# Mutating a minibinder against a bacterial DUF4326 protein

The target was a bacterial DUF4326 domain-containing protein.

Target sequence: MTDRPRRIQLSRAKGWRMPDNTVKVDRSTKWGNPYPLQPGRTAEQAVAAFRIHLRETPSLREMAGRELRGKNLACWCPAGAPCHADILLEAANG

Starting binder: SNETDEIMETGYRYVVSDPAYVMSAGPEQLQQYVNETGDILEAYEENATSPRQLEQLRELKRLYEEAQARLRQ

The predicted pose of the binder on its target:
Amino acid sequence: MTDRPRRIQLSRAKGWRMPDNTVKVDRSTKWGNPYPLQPGRTAEQAVAAFRIHLRETPSLREMAGRELRGKNLACWCPAGAPCHADILLEAANG
Amino acid sequence: SNETDEIMETGYRYVVSDPAYVMSAGPEQLQQYVNETGDILEAYEENATSPRQLEQLRELKRLYEEAQARLRQ
């Protein structure tokens, strides 16, 4: 009986609530991707920047291993879209 | 050091980096911007105390309202 941690899309719909064992990782938390979308930076590029940021910030990477291991990660990114939550899942569980 | 202040400042910088770009980028990007700005605004409403933070709160409210209005068009 093992559930693989997965990415969850946050919602403001009535009746929606955060699943159990889930941590919010949007820009209102310490887990947020600080790189904005802008001319010349696609969502893929913002996620690539986050990957480098996490690699270069060992304390954040170590915190991800301690606090996010085994947890689903919730963010606003559309399902299927590039998202820094995928990078955090990798770092925490891999 | 205050971790909450650092999170708020990072969120603010995201919101104000290029709002004109996001307002014209398309509905999915605008929707994500509205959603994230709403959460950052909420954090400011709960925690802002300094004159700088109160100015940032005012600007966040303005941008949030503008983005919501644009999304409804």

All structures and effects on binding described here came from computational prediction, and none was measured in the laboratory.

## S17E/D18Q

The double mutation S17E/D18Q was predicted to impair binding. Binder S17, in helix 1, had rested against target P36, which glutamate only grazed. Next door in the loop, Q18 met target P36 and hydrogen-bonded to the L37 backbone, but binder E36 lost its hydrogen bond to the target R27 backbone. The starting sequence remained the working design.

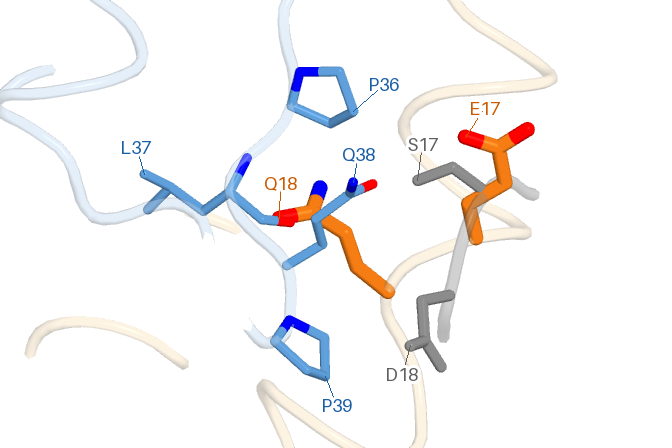
S17E/D18Q beside target P36, L37, Q38 and P39, with old side chains gray, new ones orange and target residues blue. The close-ups each come from a single predicted structure, whose polar contacts are dashed; the text counts only contacts that most of the models share.

## Y21Q/D39I

Y21Q/D39I was a far poorer predicted binder. Binder Y21, in helix 2, had covered target L37, Q38 and P39, while D39, in helix 3, had formed salt bridges with target R12 and K24 and a hydrogen bond with W76. The variant could not be placed reliably, and either loss might have been responsible.

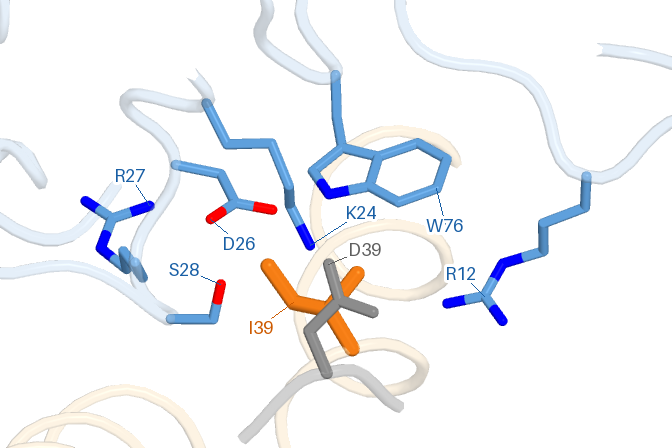
D39I near target R12, K24, D26 and W76.

## D39K

With D39K alone, the modelled interaction got much weaker, again without a trustworthy binding geometry. Lysine would put a positive charge beside target R12 and K24, so pairing with them probably mattered more than relieving repulsion from target D26.

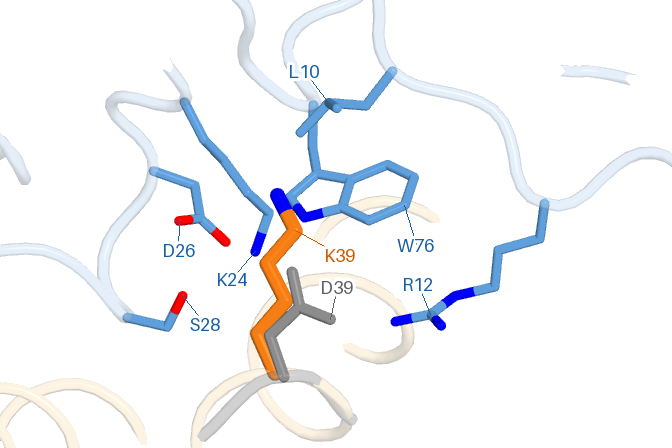
D39K overlaid on the working design's pose, near target R12, K24, D26 and W76.

## P19F

P19F weakened the modelled interaction. Neither residue at this helix 2 position touched the target consistently. Nearby, binder Y14 and S17 left target P36, and binder D18 gained a salt bridge with target R27. Removing the rigid proline may have shifted the neighbouring backbone.

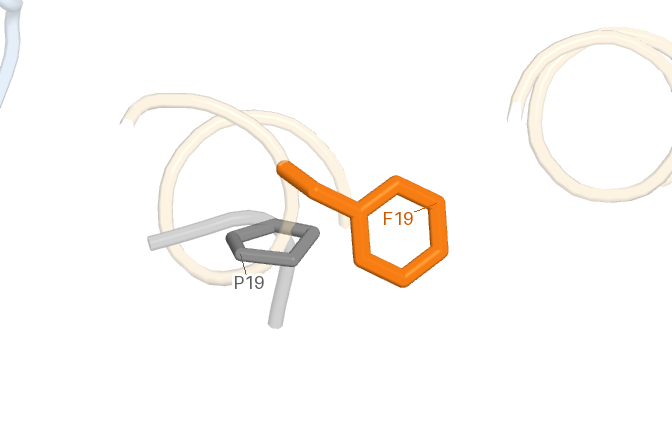
P19F, with no target residue close enough to draw.

## A43L

A43L was predicted to improve binding and entered the working design. Alanine, in helix 3, had made no persistent contact, whereas leucine just reached target S28. The longer side chain may have filled space at the interface edge, though so light a touch explained little.

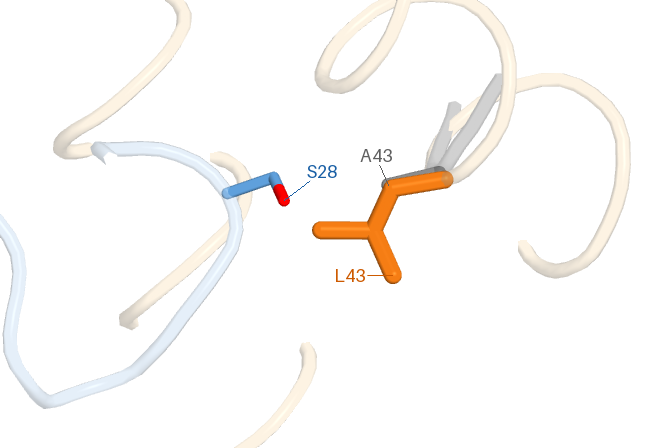
A43L beside target S28.

## Y14W/V22Y

Adding Y14W/V22Y gave a poorer predicted binder. In helix 1, tryptophan lay against target R27 and P36, as tyrosine had. In helix 2, Y22 kept valine's contact with target L37 and added a hydrogen bond to its backbone. These contacts did not account for the decline.

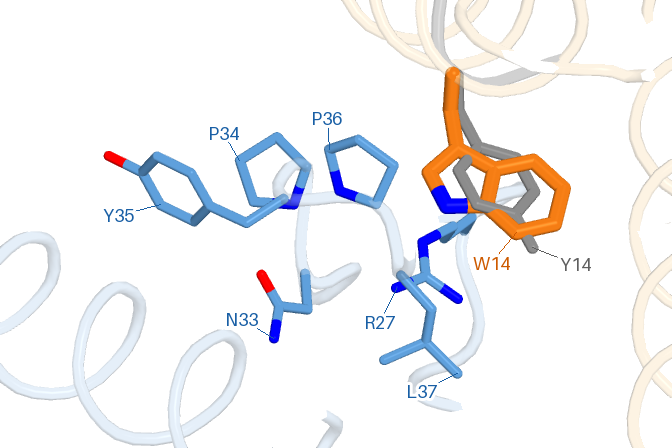
Y14W among target R27, P34, P36 and L37.

## S17E

On its own, S17E was predicted to impair binding severely. Serine's contact with target P36 disappeared, as did the salt bridge from binder E3 to target K30, although binder E42 gained one with target R12. A long, charged side chain apparently suited the proline ring less well than a compact one.

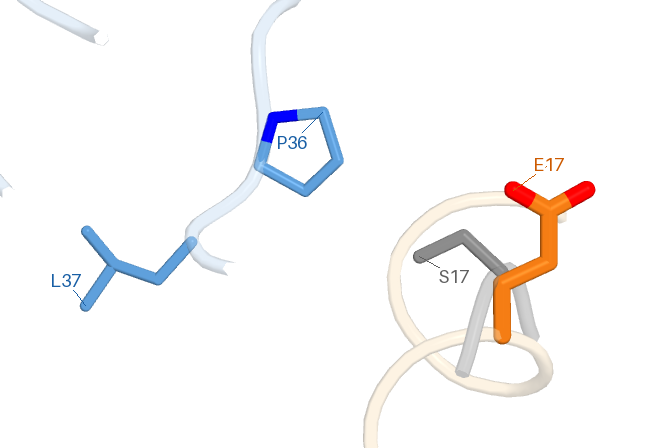
S17E beside target P36 and L37.

## Y14S

The modelled interaction got stronger with Y14S, which was carried forward alongside A43L. Tyrosine had leaned on target R27 and P36. Serine instead hydrogen-bonded to R27, touched P34 and made a backbone-to-backbone hydrogen bond with target L37. Binder D18 also settled against target P39, and binder Y33 against L37. Removing the ring probably let this target loop come closer.

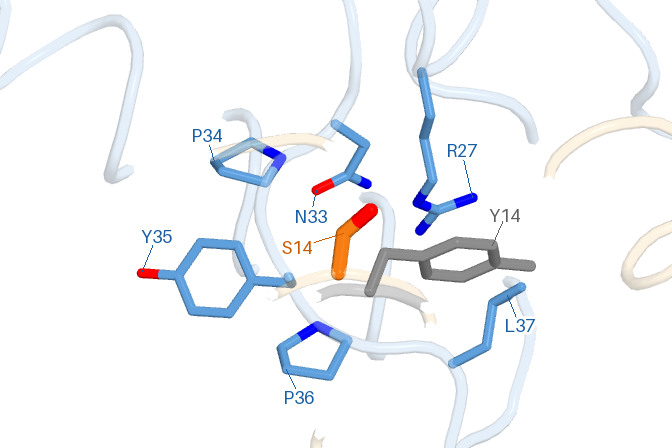
Y14S among target R27, P34, P36 and L37.

## D18Q

D18Q made a poorer predicted binder than the new working design. Glutamine traded aspartate's contact with target P39 for P36 and L37. Binder S17 lost target P36, and binder S14 lost its backbone bond to L37, suggesting that the longer side chain displaced its neighbours.

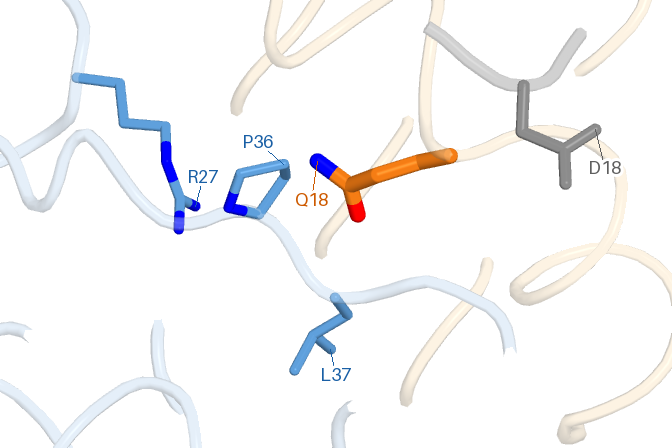
D18Q near target R27, P36 and L37, with the previous binder overlaid on the new pose.

## I7T

I7T sharply weakened the modelled interaction. Binder I7, in helix 1, had nestled against target T29 and K30, and the variant had no dependable placement. Threonine, smaller and more polar, presumably offered too little hydrophobic surface there.

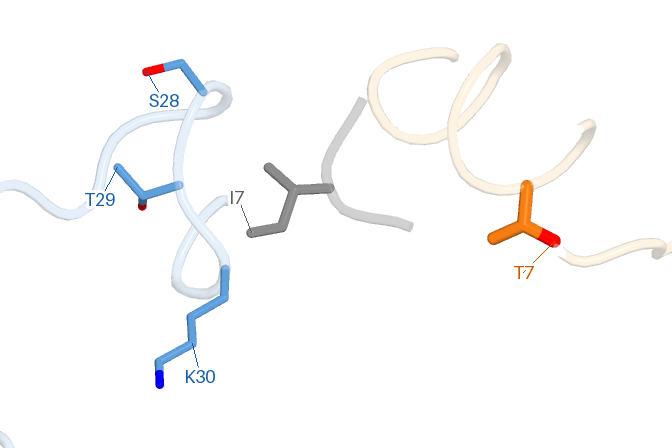
I7T overlaid on the working design's pose, beside target S28, T29 and K30.

## Y33F

Y33F was a far poorer predicted binder. Without its hydroxyl, this helix 3 residue no longer held contact with target L37, and binder S14 lost its backbone bond to the same residue. The hydroxyl had shown no hydrogen bond to the target, so its role may have been indirect.

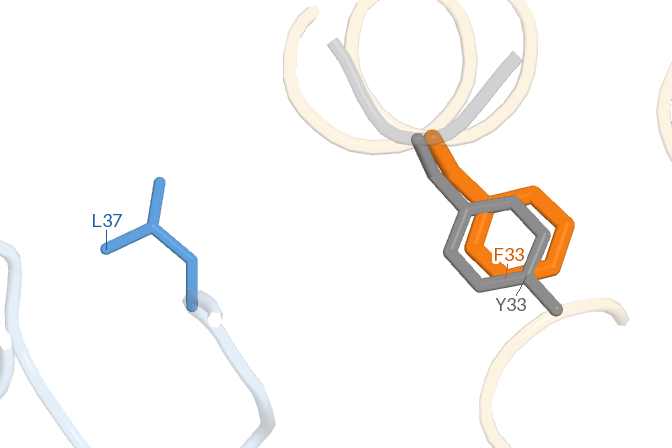
Y33F beside target L37.

## S14Y/Q32W

Together, S14Y/Q32W were predicted to impair binding greatly. In helix 3, Q32 had touched target C77, and tryptophan extended this to L37, W76 and P78. The restored tyrosine, however, gave up serine's hydrogen bonds to target R27 and L37. The reversion probably contributed, but tryptophan's own effect was not isolated.

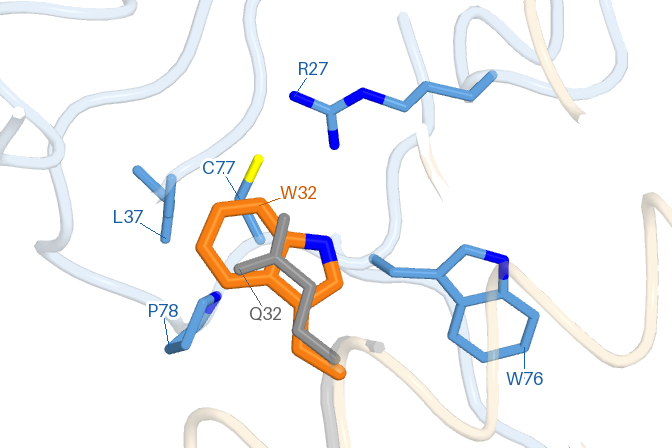
Q32W near target L37, W76, C77 and P78.

## A20S/Q32Y

A20S/Q32Y was a better predicted binder, and both mutations joined the working design. Binder Y32 kept the contact with target C77 and added L37 and W76, hydrophobic partners well suited to a ring. Binder S20, in helix 2, brushed target P39, where alanine had made no lasting contact. The ring seemed the likelier contributor, though neither mutation was tested alone.

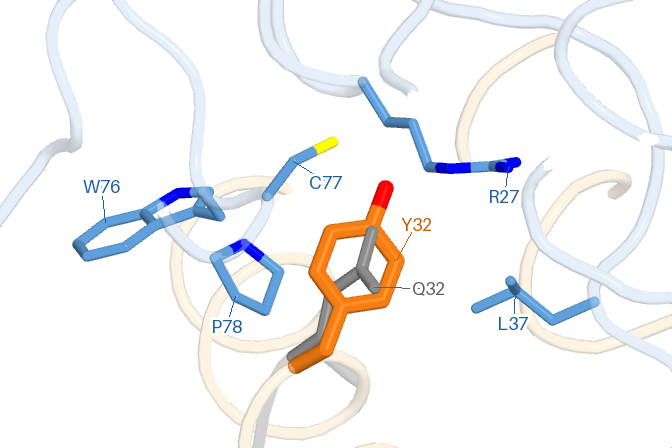
Q32Y near target L37, W76 and C77.

## D18Q with S20 and Y32 in place

In this background, D18Q made the modelled interaction much weaker. Aspartate had lain along target Q38 and P39, whereas glutamine moved to P36. Binder S17 again lost that proline, and target L37 lost both its backbone bond with binder S14 and its contact with binder Y32.

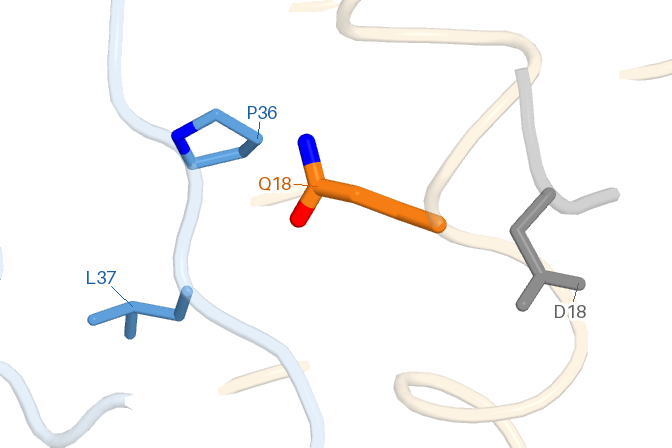
D18Q near target P36 and L37, with the previous binder overlaid on the new pose.

## I7T/S14Y

I7T/S14Y was predicted to impair binding. Binder T7 touched target S28 and T29 instead of T29 and K30, and Y14 lacked serine's hydrogen bonds. Binder Y32 and Y33 both came away from target L37. Earlier variants gave reason to suspect both mutations.

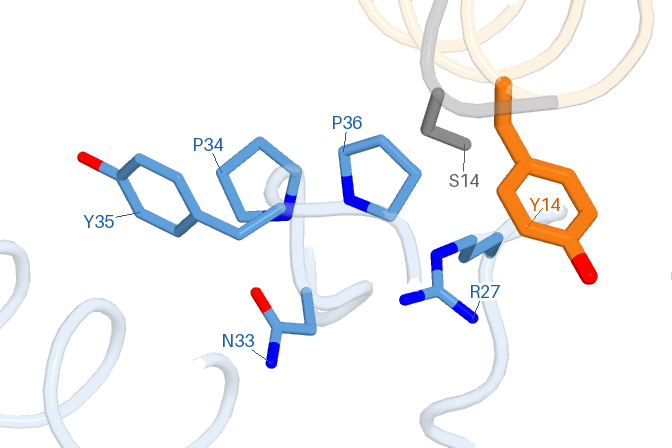
S14Y among target R27, P34 and P36.

## I7T with S20 and Y32 in place

I7T by itself yielded a far poorer predicted binder. Threonine again exchanged target K30 for S28, while target L37 lost its backbone bond to binder S14 and its contacts with binder Y32 and Y33. Isoleucine may therefore have helped orient the whole binder. The contacts did not explain why the preceding double mutation cost less.

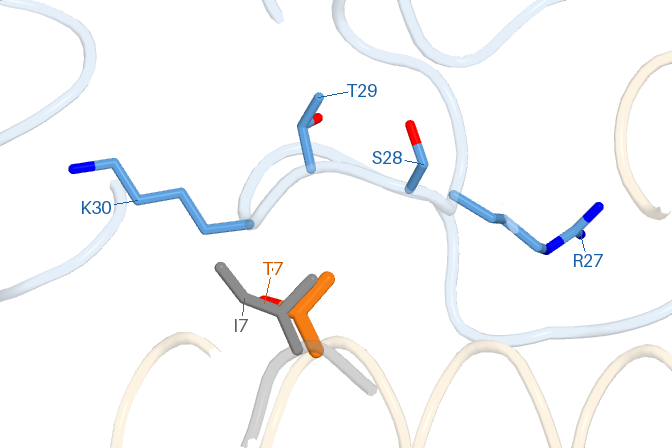
I7T beside target S28, T29 and K30.

## S14M

The modelled interaction became much weaker with S14M. Methionine still touched target R27 and P34 but made neither of serine's hydrogen bonds, and binder T10 and S17 lost target P34 and P36, respectively. Like the aromatic residues tried here, it was probably too large for a close approach.

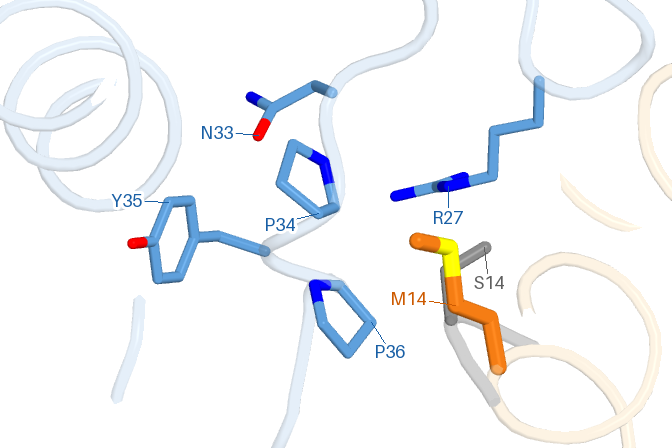
S14M among target R27, P34 and P36.

## D18L

D18L was predicted to impair binding markedly. Leucine left target Q38 and P39 for P36, and binder S17 lost that proline while binder S14 lost its backbone bond to target L37. With polar glutamine and nonpolar leucine behaving alike, intrusion onto P36 looked like the shared problem.

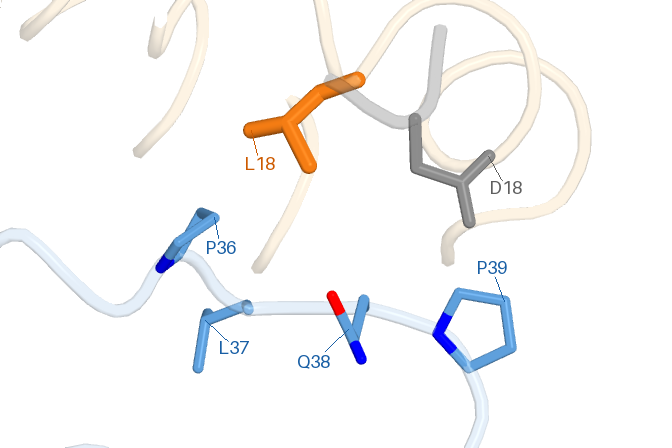
D18L beside target P36, L37, Q38 and P39.

## D18T/I40K

D18T/I40K was a much poorer predicted binder, with no reliable docking arrangement. Binder D18 had contacted target Q38 and P39, and I40, in helix 3, had sat against target R27 and S28. Lysine might have been repelled by R27, but its effect could not be separated from threonine's.

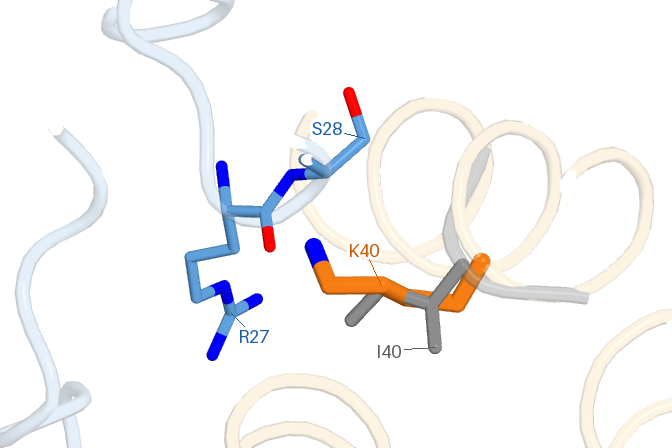
I40K beside target R27 and S28.

## Y14S/A20S/Q32Y/A43L and what the target wanted

The best design carried Y14S/A20S/Q32Y/A43L. It was a far better predicted binder than the start, with a confidently modelled interface.

Final binder: SNETDEIMETGYRSVVSDPSYVMSAGPEQLQYYVNETGDILELYEENATSPRQLEQLRELKRLYEEAQARLRQ

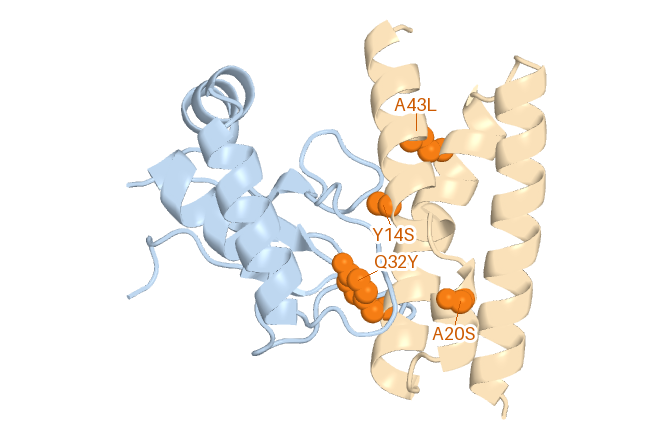
The final complex, with the target pale blue, the binder pale orange and the Y14S/A20S/Q32Y/A43L side chains as orange spheres.

On binder helix 3, the predictions favored acidic residues facing the target's basic ones: D39 against R12 and K24, and the unvaried E36 against R27. Around them, hydrophobic binder I40 and L43 covered target S28, while binder Y32 and Y33 met target L37, with Y32 extending to target W76 and C77.

On helix 1, they favored hydrophobic I7 against target T29 and K30, and small serines at 14 and 17, which seemed to let the target loop from P34 to P39 lie close. Binder D18 and Y21 held the far end of that loop.

The changes to avoid, by these predictions, were a positive charge at binder position 39, bulk at 14, glutamate at 17, glutamine or leucine at 18, threonine at 7, and phenylalanine at 19 or 33. Extra contacts were no guarantee of improvement, and once binder S14 had formed its backbone hydrogen bond with target L37, every variant that lost it was a poorer predicted binder.